# Reading a Helical Surface with a Nanobody

Some protein surfaces offer a binder no deep pocket, only helices where oily side chains sit among charged ones. A binder has to cover the oily part with matching greasy surface, yet every charged neighbour punishes a careless choice. The question here is which side chains manage both.

The target is a stress-response A/B barrel domain-containing protein from Burkholderiales, and the sequence shown may be one domain of it. The binder is a nanobody, a single antibody domain that makes contact mainly through three loops, CDR1, CDR2 and CDR3. No laboratory measurement enters this account: the structures and the binding effects are all computational predictions.

Target sequence: MIKHIVMWNIRGETADKKRVSALFVKSRFETLIGVIPGLTSLEVGLDTSGVDYACDVVLYTEFADQQALENYATHPEHLRVKQEIGDLRISRYQVDYPWDVAETVERAI

Starting nanobody: QVQLQESGGGLVQAGGSLRLSCAASGSILYESFAGWYRQAPGKQREFVAISHEDVTVSAGSVKGRFTISRDNAKNTVYLQMNSLEPEDTAVYYCNVLLRGKVYWGQGTQVTVSA

A model of the two together, with the target as the first chain:
């Protein structure tokens, strides 16, 4: 399983405009649920901390394997969502990592 | 089900104005996202403006020139386009996101002559 986690800052000169834009980004990514082969989990979160170093939005996704993640990157529905969001996302930060915990815990006793 | 019909496109000289309308066949709820997108020949469809509740957001390329609005009682979304430039020439599409479903109109042509 691959975890693909992306964070953005969102364009907006007022808090209200940033909030609406973030909700829009969330709503557009949520249209991918059940549509992308191998996308096994999708969640979009909006920051509530308000600290100066926080990003505005997080996309949390899980993929069955690396191939599913690579296919997602060029999938027509993902590309549609990117186009619909346009320039609302103004900075991007990303972490991808494999996750398989079942084999590492059993040795501790 | 929601069906969307755009109107108000046409030919206009640079510096001119147009008002696009998008009539919906179903109820547009206050919680919906209503928006306008455009596609020039040979280019990808791009975001123009969105409205959600009492807040509107415009793309940087049209900020200050284009204004989205809506009238939920008339089931209609508008795009007021001012100070039009030849680069604004495109097919303009109305879009509504309501309760996880996306609805598109057929598009209306806007042509801005130099």
């Amino acid at each position: 399983m691959i975890k693909h986690i992306v964070m953005w800052n969102i364009r907006g000169e007022t808090a209200d405009k940033k909030r609406v834009s973030a909700l829009f980004v969330k709503s557009r990514f949520e249209t991918l649920i059940g549509v992308i082969p191998g996308l096994t989990s999708l969640e979009v979160g909006l920051d509530t901390s308000g600290v100066d170093y926080a990003c505005d939005v997080v996309l949390y996704t899980e993929f069955a394997d690396q191939q599913a993640l690579e296919n997602y990157a060029t999938h027509p529905e993902h590309l549609r969502v990117k186009q619909e969001i346009g320039d609302l996302r103004i900075s991007r930060y990303q972490v991808d990592y494999p996750w398989d915990v079942a084999e590492t815990v059993e040795r501790a006793i | 089900q929601v069906q969307l019909q755009e109107s108000g496109g046409g030919l206009v000289q640079a510096g001119g104005s147009l008002r696009l309308s998008c009539a919906a066949s179903g109820s547009i709820l206050y919680e919906s996202f209503a928006g306008w997108y455009r596609q020039a020949p040979g280019k990808q469809r791009e975001f123009v403006a969105i409205s959600h509740e009492d807040v509107t957001v415009s793309a940087g390329s049209v900020k200050g020139r284009f204004t989205i609005s809506r009238d939920n009682a008339k089931n209609t979304v508008y795009l007021q386009m001012n100070s039009l430039e030849p680069e604004d020439t495109a097919v303009y599409y109305c879009n509504v996101l309501l309760r996880g479903k996306v609805y598109w109109g057929q598009g209306t042509q806007v042509t801005v002559s130099a």

Residues are counted straight along each chain, not by an antibody numbering scheme.

In the starting model, the nanobody's Phe33 (CDR1) and Ile50 (CDR2) cover the target's Phe24, with Phe33 also reaching Leu23 and Ser27. CDR2 continues over Val20, Lys17 and Asp16 through His52, Val55 and Val57. In CDR3, Leu97 lies against the target's Ser27 and Arg28, and Asn95 hydrogen-bonds to Arg28. From the framework, the side chain of Tyr37 hydrogen-bonds to the backbone of the target's Glu84.

Each step below is compared with the running best. A step that ranks higher replaces it; otherwise the running best stands.

## Where the three loops meet the helices

Step 1. What happens when CDR2 gains a long positive charge through p.Val55Arg, while CDR3 takes the slightly bulkier p.Val102Ile?

Result: the pair ranks far lower than the running best. Val55 had packed against the target's Asp16, Lys17 and Val20, and Val102 had only grazed Arg28 and Thr31. With both replaced, the model finds no pose it trusts. A likely reason is that arginine brings positive charge close to Lys17, though the two mutations were not separated.

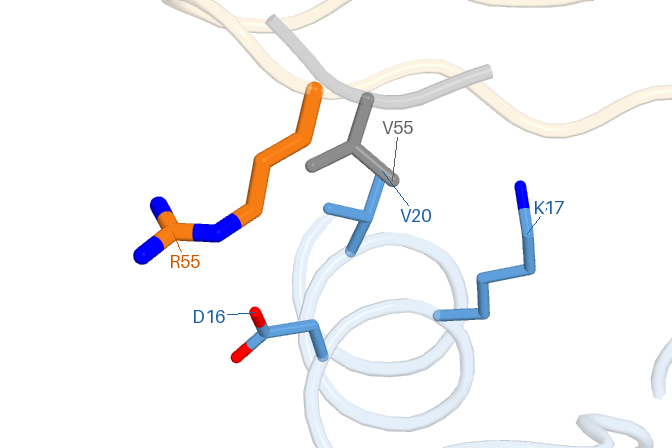
Close-up of p.Val55Arg, with the old side chain in gray, the new one in orange and the target's Asp16, Lys17 and Val20 in blue. The close-ups each come from a single predicted structure, whose polar contacts are dashed; the text follows the consensus of the predictions, so the two can differ.

Step 2. Can CDR1 trade its aromatic ring for a small polar group, p.Phe33Ser, if CDR3 gains a ring through p.Val102Tyr?

Result: this ranks far lower. Phe33 had covered the target's Leu23, Phe24 and Ser27; now the predicted complex is too uncertain for any contact to be read. Serine probably offers too little greasy surface for that patch, but the effect of Tyr102 remains unknown.

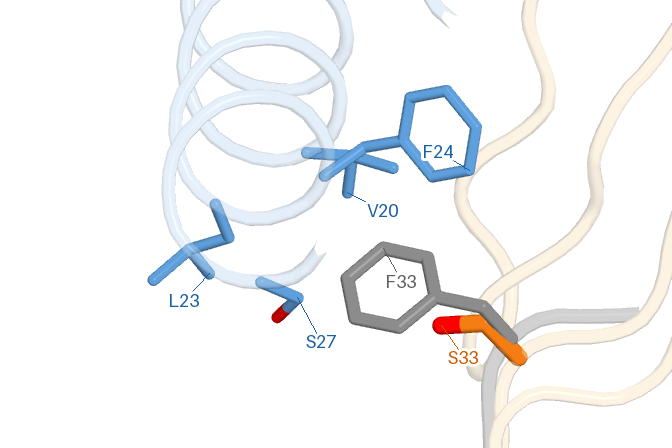
Close-up of p.Phe33Ser, laid onto the earlier design's pose, with the target's Val20, Leu23, Phe24 and Ser27.

Step 3. How do four mutations fare together: p.His52Arg and p.Val55Ile in CDR2, with p.Leu97Tyr and p.Gly100Glu in CDR3?

Result: the set ranks far lower, and no reliable pose emerges. Before the change, His52 packed on the target's Val20, Val55 on Asp16, Lys17 and Val20, and Leu97 on Ser27 and Arg28, while Gly100 brushed Thr31. Val55Ile is a mild swap, so the charged or polar newcomers are more natural suspects, but nothing here singles one out.

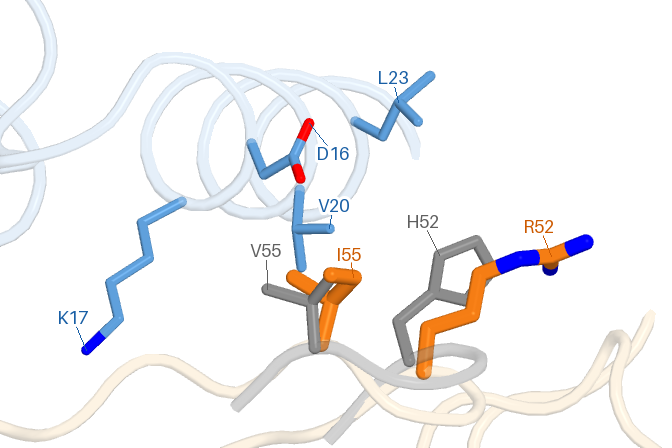
Close-up of p.Val55Ile and p.His52Arg, laid onto the earlier design's pose, with the target's Asp16, Lys17, Val20 and Leu23.

Step 4. What if side chains are trimmed at p.Phe33Gly, p.Asn95Ser and p.Val102Thr, while CDR2 gains length through p.Ala59Met?

Result: the combination ranks far lower. Glycine has no side chain with which to replace Phe33's packing on Leu23, Phe24 and Ser27, which is a plausible main loss. Asn95's hydrogen bond to the target's Arg28 is also put at risk, whereas Ala59 had no steady contact to lose. The new pose is not dependable enough to show what remains.

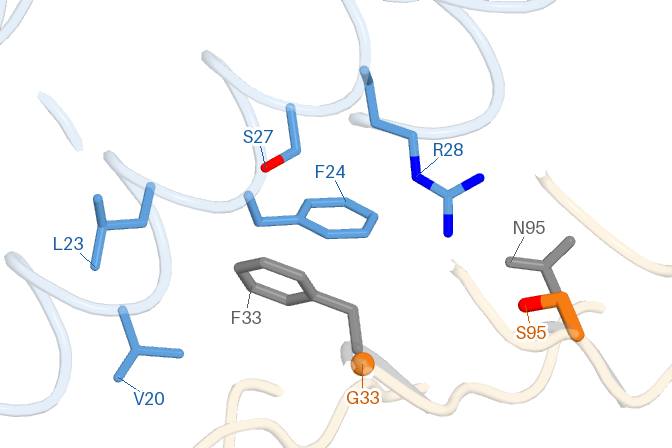
Close-up of p.Phe33Gly and p.Asn95Ser, laid onto the earlier design's pose, with the target's Val20, Leu23, Phe24, Ser27 and Arg28.

## CDR3 and CDR2 along the helix

Step 5. Does CDR3 do better with an aromatic ring at one position and a small polar group at another, p.Leu97Phe with p.Val102Ser?

Result: the pair ranks far higher and becomes the running best. Phe97 keeps Leu97's packing on the target's Ser27 and Arg28 and extends it to Thr31. Ser102 still grazes Arg28 but no longer Thr31. The larger greasy surface at 97 may account for the gain, although the two mutations share the credit.

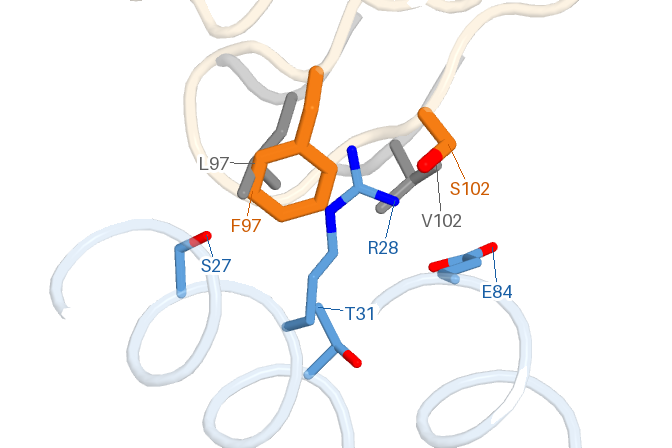
Close-up of p.Leu97Phe and p.Val102Ser, with the target's Ser27, Arg28, Thr31 and Glu84.

Step 6. With that design as the base, can CDR2 take p.His52Arg beside p.Glu53Gly?

Result: it ranks far lower than the running best, with no well-defined pose. His52 had packed on the target's Val20, while Glu53 had no steady contact. Arginine's full charge is probably a poor match for an oily valine, but the flexible glycine next door could matter too.

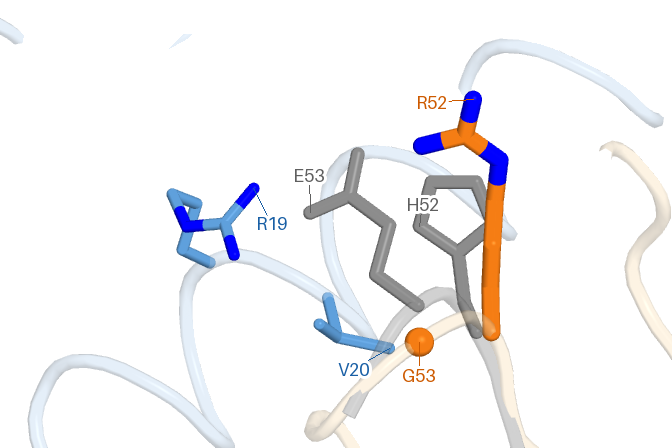
Close-up of p.His52Arg and p.Glu53Gly, laid onto the earlier design's pose, with the target's Arg19 and Val20.

Step 7. Are two modest changes, p.Thr56Ser in CDR2 and p.Gly100Asn in CDR3, tolerated?

Result: no, they rank far lower together. Thr56 had only brushed the target's Lys17, and Gly100 had only brushed Thr31, yet the model loses confidence in the whole complex. Such thin contacts do not explain so large a drop.

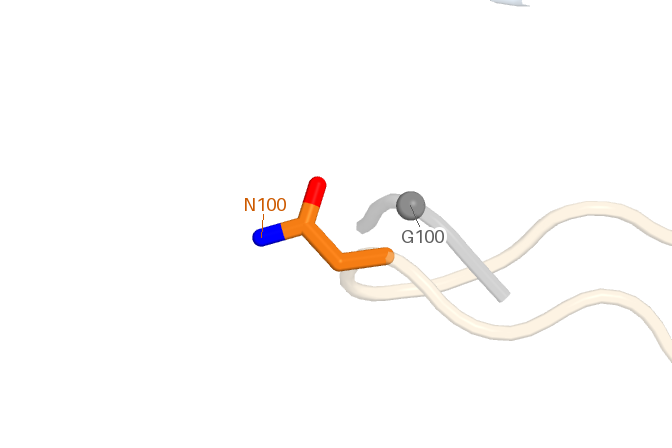
Close-up of p.Gly100Asn, laid onto the earlier design's pose, with no target residue close enough to be drawn.

Step 8. What does a positive charge do in CDR3, p.Ser102Arg, when CDR2 shortens an acid through p.Glu53Asp?

Result: the design ranks far lower. Ser102 had lightly touched the target's Arg28, so a new arginine there would likely meet a like charge. Glu53 had no steady contact, which leaves its part unclear, and the prediction gives no firm pose to settle the matter.

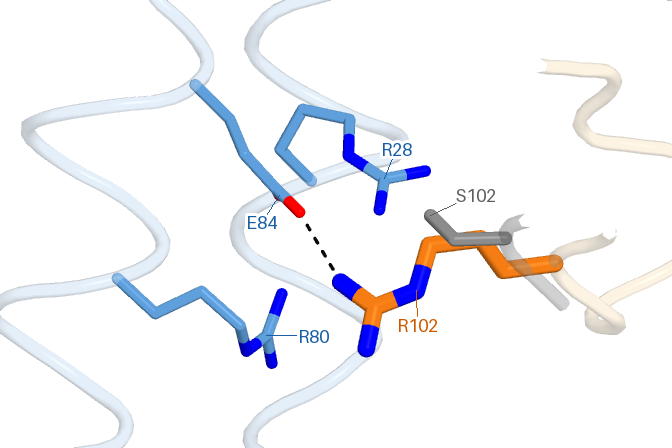
Close-up of p.Ser102Arg, with the target's Arg28, Arg80 and Glu84.

## The patch around Phe24

Step 9. How much reshaping can the greasy contacts take, with p.Phe33Gln in CDR1, p.Ile50Leu and p.Ser58Tyr in CDR2, and p.Phe97Val in CDR3?

Result: these four rank far lower. Phe33 and Ile50 had both packed on the target's Phe24, and Phe97 had covered Ser27, Arg28 and Thr31. Polar glutamine and the smaller valine probably cover less oily surface, but with no secure pose, the blame cannot be divided.

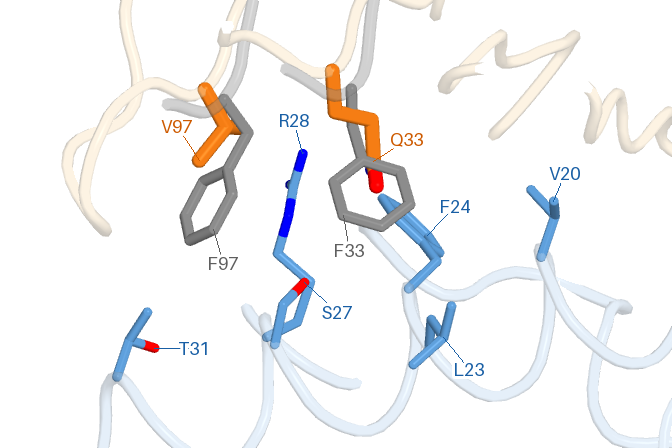
Close-up of p.Phe33Gln and p.Phe97Val, laid onto the earlier design's pose, with the target's Val20, Leu23, Phe24, Ser27, Arg28 and Thr31.

Step 10. What if the mutations stay within CDR2: p.Ile50Val, p.Thr56Leu, p.Ser58Gln and p.Ala59Leu?

Result: the set ranks lower, plainly but not drastically. Val50 still packs on the target's Phe24, and Leu56 and Leu59 keep light touches on Lys17 and Asp87. The binder's Phe47 even gains packing on Phe24. What disappears is the hydrogen bond from Gly60's backbone to Asp87, a loss that may outweigh the gain.

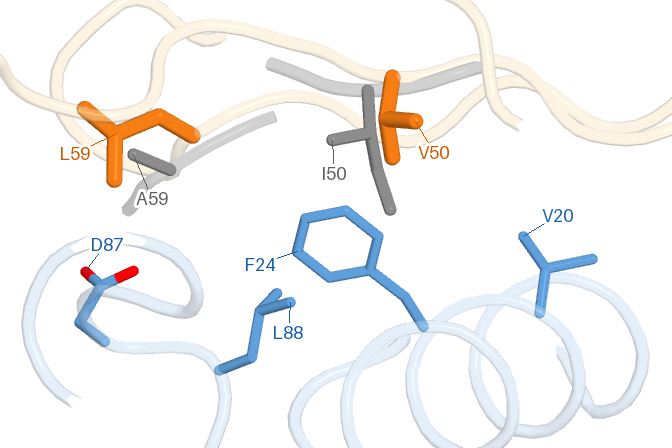
Close-up of p.Ile50Val and p.Ala59Leu, with the target's Val20, Phe24, Asp87 and Leu88.

Step 11. Can the patch accept hydroxyl groups, with p.Phe33Tyr in CDR1 and p.Ile50Thr in CDR2, alongside p.Ser58Lys and p.Ser102Tyr?

Result: the answer is a far lower rank. Phe33 and Ile50 had supplied purely greasy contact to the target's Phe24. Their replacements add polarity there, a probable cost, while Lys58 and Tyr102 add uncertainties of their own. The modelled complex is too vague to reveal new contacts.

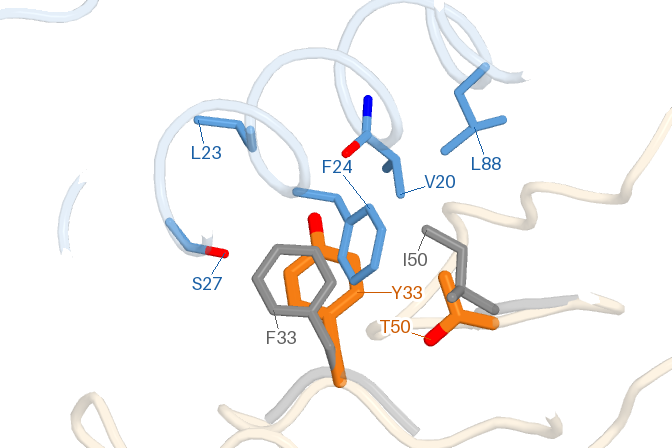
Close-up of p.Phe33Tyr and p.Ile50Thr, laid onto the earlier design's pose, with the target's Val20, Leu23, Phe24, Ser27 and Leu88.

Step 12. Would more bulk help CDR2, with p.Ile50Trp and p.His52Ile?

Result: the pair ranks far lower, and the binder settles in a different pose. Trp50 packs on the target's Phe24 and also on Glu84, but Ile52 only skims Val20, Ser21 and Leu88 where His52 had packed on Val20. Tryptophan's size may force the shift; the new contact evidently does not repay it in the prediction.

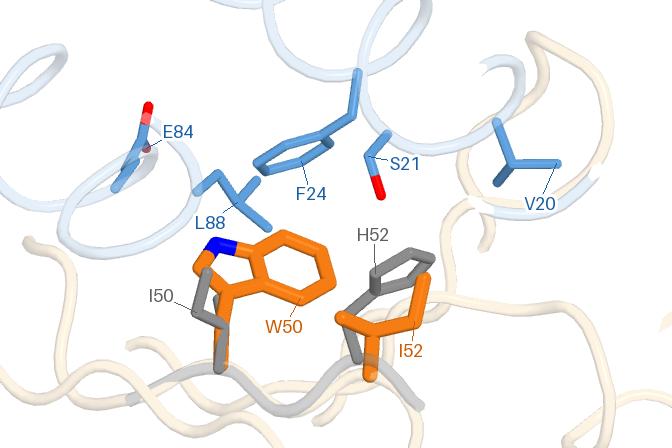
Close-up of p.Ile50Trp and p.His52Ile, with the old binder laid onto the new pose and the target's Val20, Ser21, Phe24, Glu84 and Leu88.

Step 13. Can a different ring serve in CDR1, p.Phe33His, while CDR2 receives a much larger one through p.Val57Trp?

Result: this ranks far lower, without a convincing pose. Phe33 had packed on the target's Leu23 and Phe24, and Val57 on Lys17. Histidine is more polar than phenylalanine and so probably less at home on the oily patch, though the bulky Trp57 could be equally disruptive.

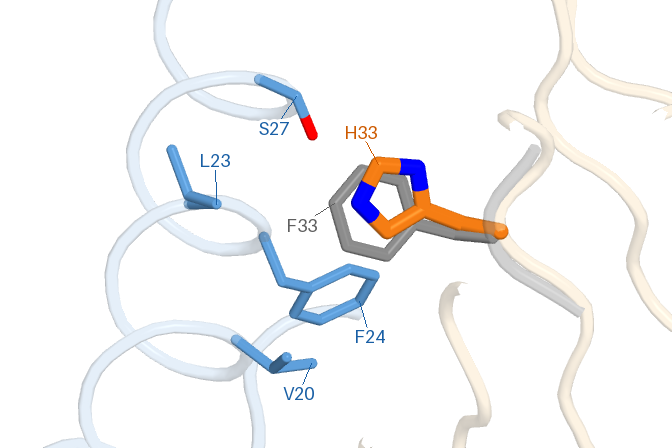
Close-up of p.Phe33His, laid onto the earlier design's pose, with the target's Val20, Leu23, Phe24 and Ser27.

Step 14. What follows from stiffening CDR3 with p.Gly100Pro and adding a ring to CDR2 with p.Ser58Tyr?

Result: the design ranks far lower. Ser58 had no steady contact and Gly100 merely grazed the target's Thr31, so lost contacts say little. Proline restricts the backbone, which may unsettle the loop, but the uncertain model cannot confirm it.

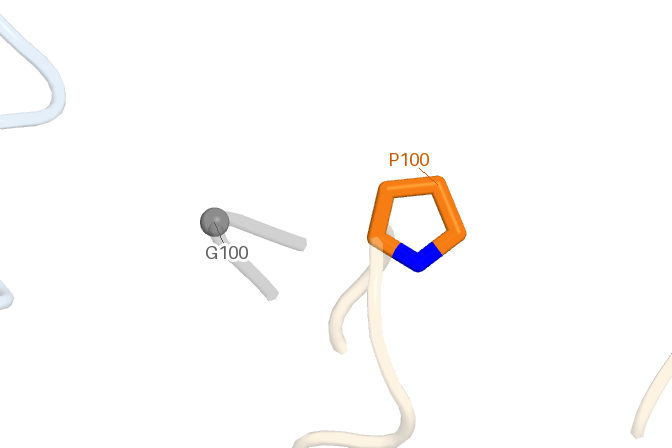
Close-up of p.Gly100Pro, laid onto the earlier design's pose, with no target residue close enough to be drawn.

Step 15. Can the interface absorb two new positive charges, p.Ile50Arg in CDR2 and p.Gly100Lys in CDR3, together with p.Ala59Val and p.Phe97Tyr?

Result: the four rank far lower, and the pose is lost. Ile50 had packed on the target's Phe24, Phe97 on Ser27, Arg28 and Thr31. Placing a charged arginine against Phe24 is the likeliest harm, but the other three changes are not cleared.

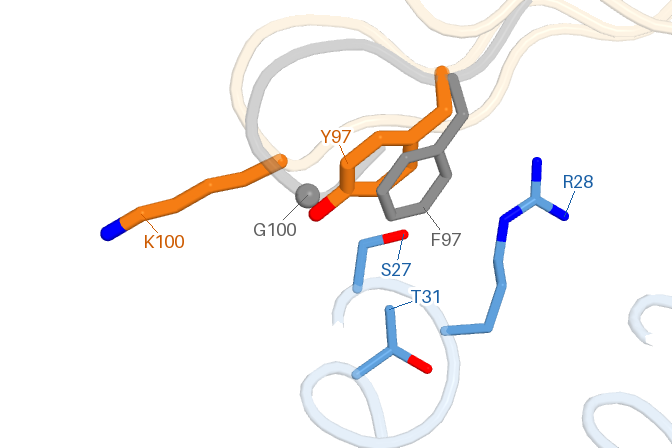
Close-up of p.Phe97Tyr and p.Gly100Lys, laid onto the earlier design's pose, with the target's Ser27, Arg28 and Thr31.

Step 16. Does CDR1 need a ring at all, or will a branched greasy chain do, p.Phe33Ile with p.Ala59Leu in CDR2?

Result: the pair ranks level with the running best, which therefore stays. Ile33 still packs on the target's Leu23 and Phe24. Elsewhere the ledger is mixed: Arg45 forms a salt bridge with Glu84 but sits near the like-charged Arg80, while hydrogen bonds from Tyr37, Gln44 and Asn95 vanish. Kept greasy contact probably helps hold the rank steady.

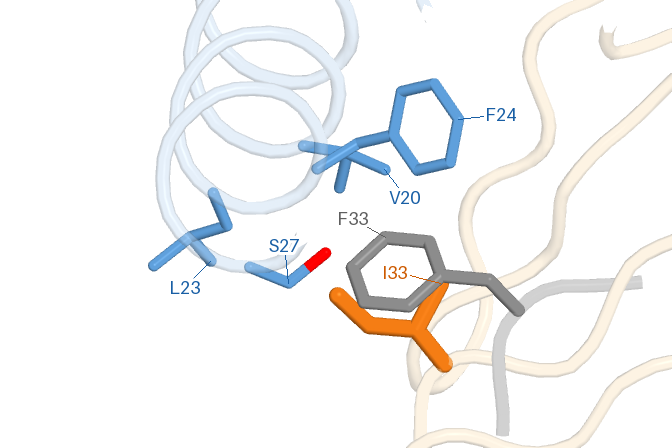
Close-up of p.Phe33Ile, with the target's Val20, Leu23, Phe24 and Ser27.

## CDR2 and its neighbours

Step 17. What does a larger aromatic side chain do in CDR2, p.His52Tyr, when p.Thr56Gly removes a side chain nearby?

Result: the pair ranks higher and becomes the running best. Tyr52 keeps the packing on the target's Val20 and adds Leu23, while Gly56 still brushes Lys17. The binder's Phe33 also packs on Ser27, and Phe47 on Phe24 and Gly86. Tyrosine's broader ring plausibly improves the fit, but Gly56 may contribute.

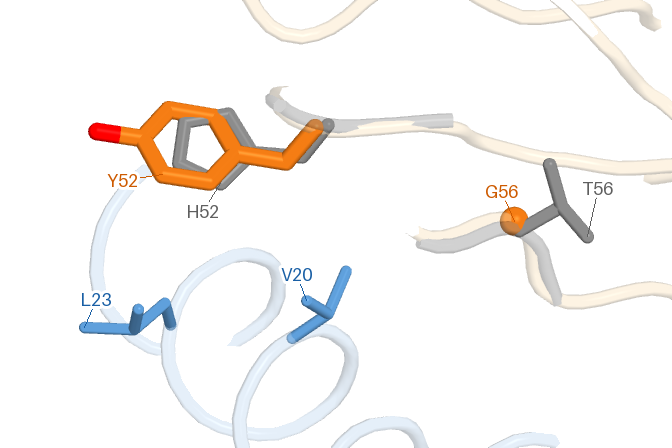
Close-up of p.His52Tyr and p.Thr56Gly, with the target's Val20 and Leu23.

Step 18. How do changes mostly outside the contact surface behave: p.Glu31Asp in CDR1, p.Glu53Lys and p.Ser58Asp in CDR2, and p.Arg99Gly in CDR3?

Result: the group ranks higher and is carried forward as the running best. Only position 58 gains a direct contact, with Asp58 lightly touching the target's Arg11, where opposite charges should be favorable. Val57 adds packing on Val20. The other three residues have no steady contact before or after, so their share is unexplained.

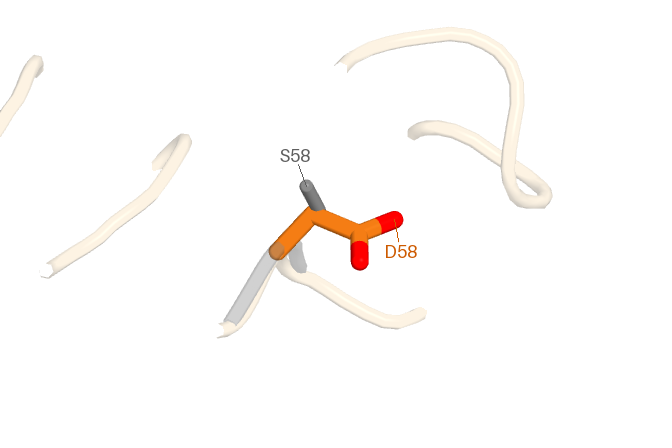
Close-up of p.Ser58Asp, with no target residue close enough to be drawn.

Step 19. Can a charged contact stand in for greasy ones, with p.Phe33Ala in CDR1 and p.Phe97Asp in CDR3?

Result: the exchange ranks far lower, and the binder adopts a different pose. Ala33 has no steady contact where Phe33 had covered Leu23, Phe24 and Ser27. Asp97 gains a salt bridge with the target's Lys17 but lies near the like-charged Glu13, and gives up Ser27, Arg28 and Thr31. One salt bridge probably cannot replace two aromatic side chains.

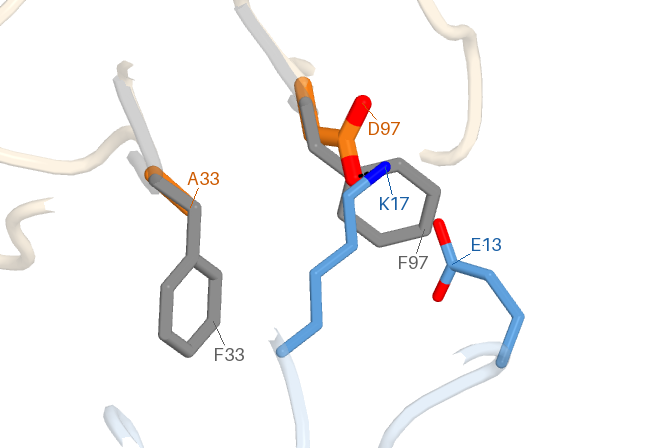
Close-up of p.Phe97Asp and p.Phe33Ala, with the old binder laid onto the new pose and the target's Glu13 and Lys17.

## The design that stands

The overall best is the design from step 18. It ranks far higher than the starting nanobody, with a confidently predicted interface, and carries p.Glu31Asp, p.His52Tyr, p.Glu53Lys, p.Thr56Gly, p.Ser58Asp, p.Leu97Phe, p.Arg99Gly and p.Val102Ser.

Final nanobody: QVQLQESGGGLVQAGGSLRLSCAASGSILYDSFAGWYRQAPGKQREFVAISYKDVGVDAGSVKGRFTISRDNAKNTVYLQMNSLEPEDTAVYYCNVFLGGKSYWGQGTQVTVSA

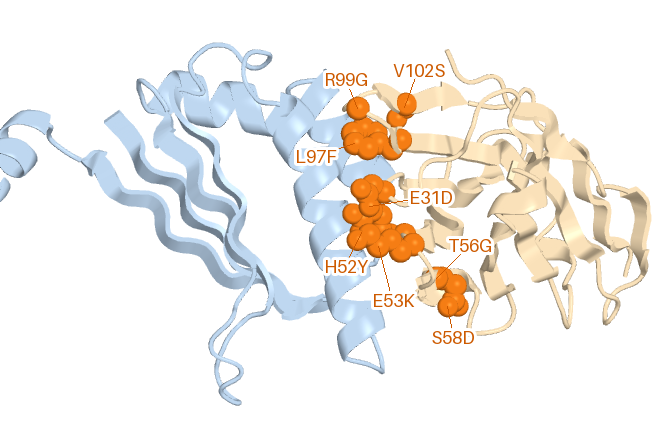
The whole final complex, with the target in pale blue, the binder in pale orange and the side chains that differ from the start as orange spheres.

## What this target wants from a binder

The predictions favor a greasy core over the target's Leu23 and Phe24. Binder position 33 appears to need a large, wholly non-polar side chain: phenylalanine serves, and isoleucine holds level in its one trial. Small or more polar replacements appear only in steps that rank far lower, always with other mutations. At position 50, isoleucine remains the favored choice, since no step replacing it ranks higher, whether the newcomer is smaller, larger, polar or charged.

In CDR3, phenylalanine is favored at 97, over Ser27, Arg28 and Thr31. Tyrosine, valine and aspartate there all belong to losing combinations. Asn95 is worth keeping for its predicted hydrogen bond to Arg28. Gly100 is also best left alone on this evidence, though its slight contacts do not say why. Serine at 102 belongs to the best design, but its own effect is unresolved.

In CDR2, the predictions favor tyrosine at 52 over Val20, and valines at 55 and 57 beside Val20 and Lys17. Aspartate at 58 may help through the target's Arg11. The framework contributes too: Tyr37 meets Glu84, Phe47 covers Phe24 and Leu88, and the backbones of Gly60 and Ser61 hydrogen-bond to Asp87.

What the predictions advise against is putting charge onto the oily patch, adding positive charge near Lys17 or Arg28, or spending aromatic packing to buy a single salt bridge. Because every step changed at least two residues, these are leads for single-mutation tests, not settled rules.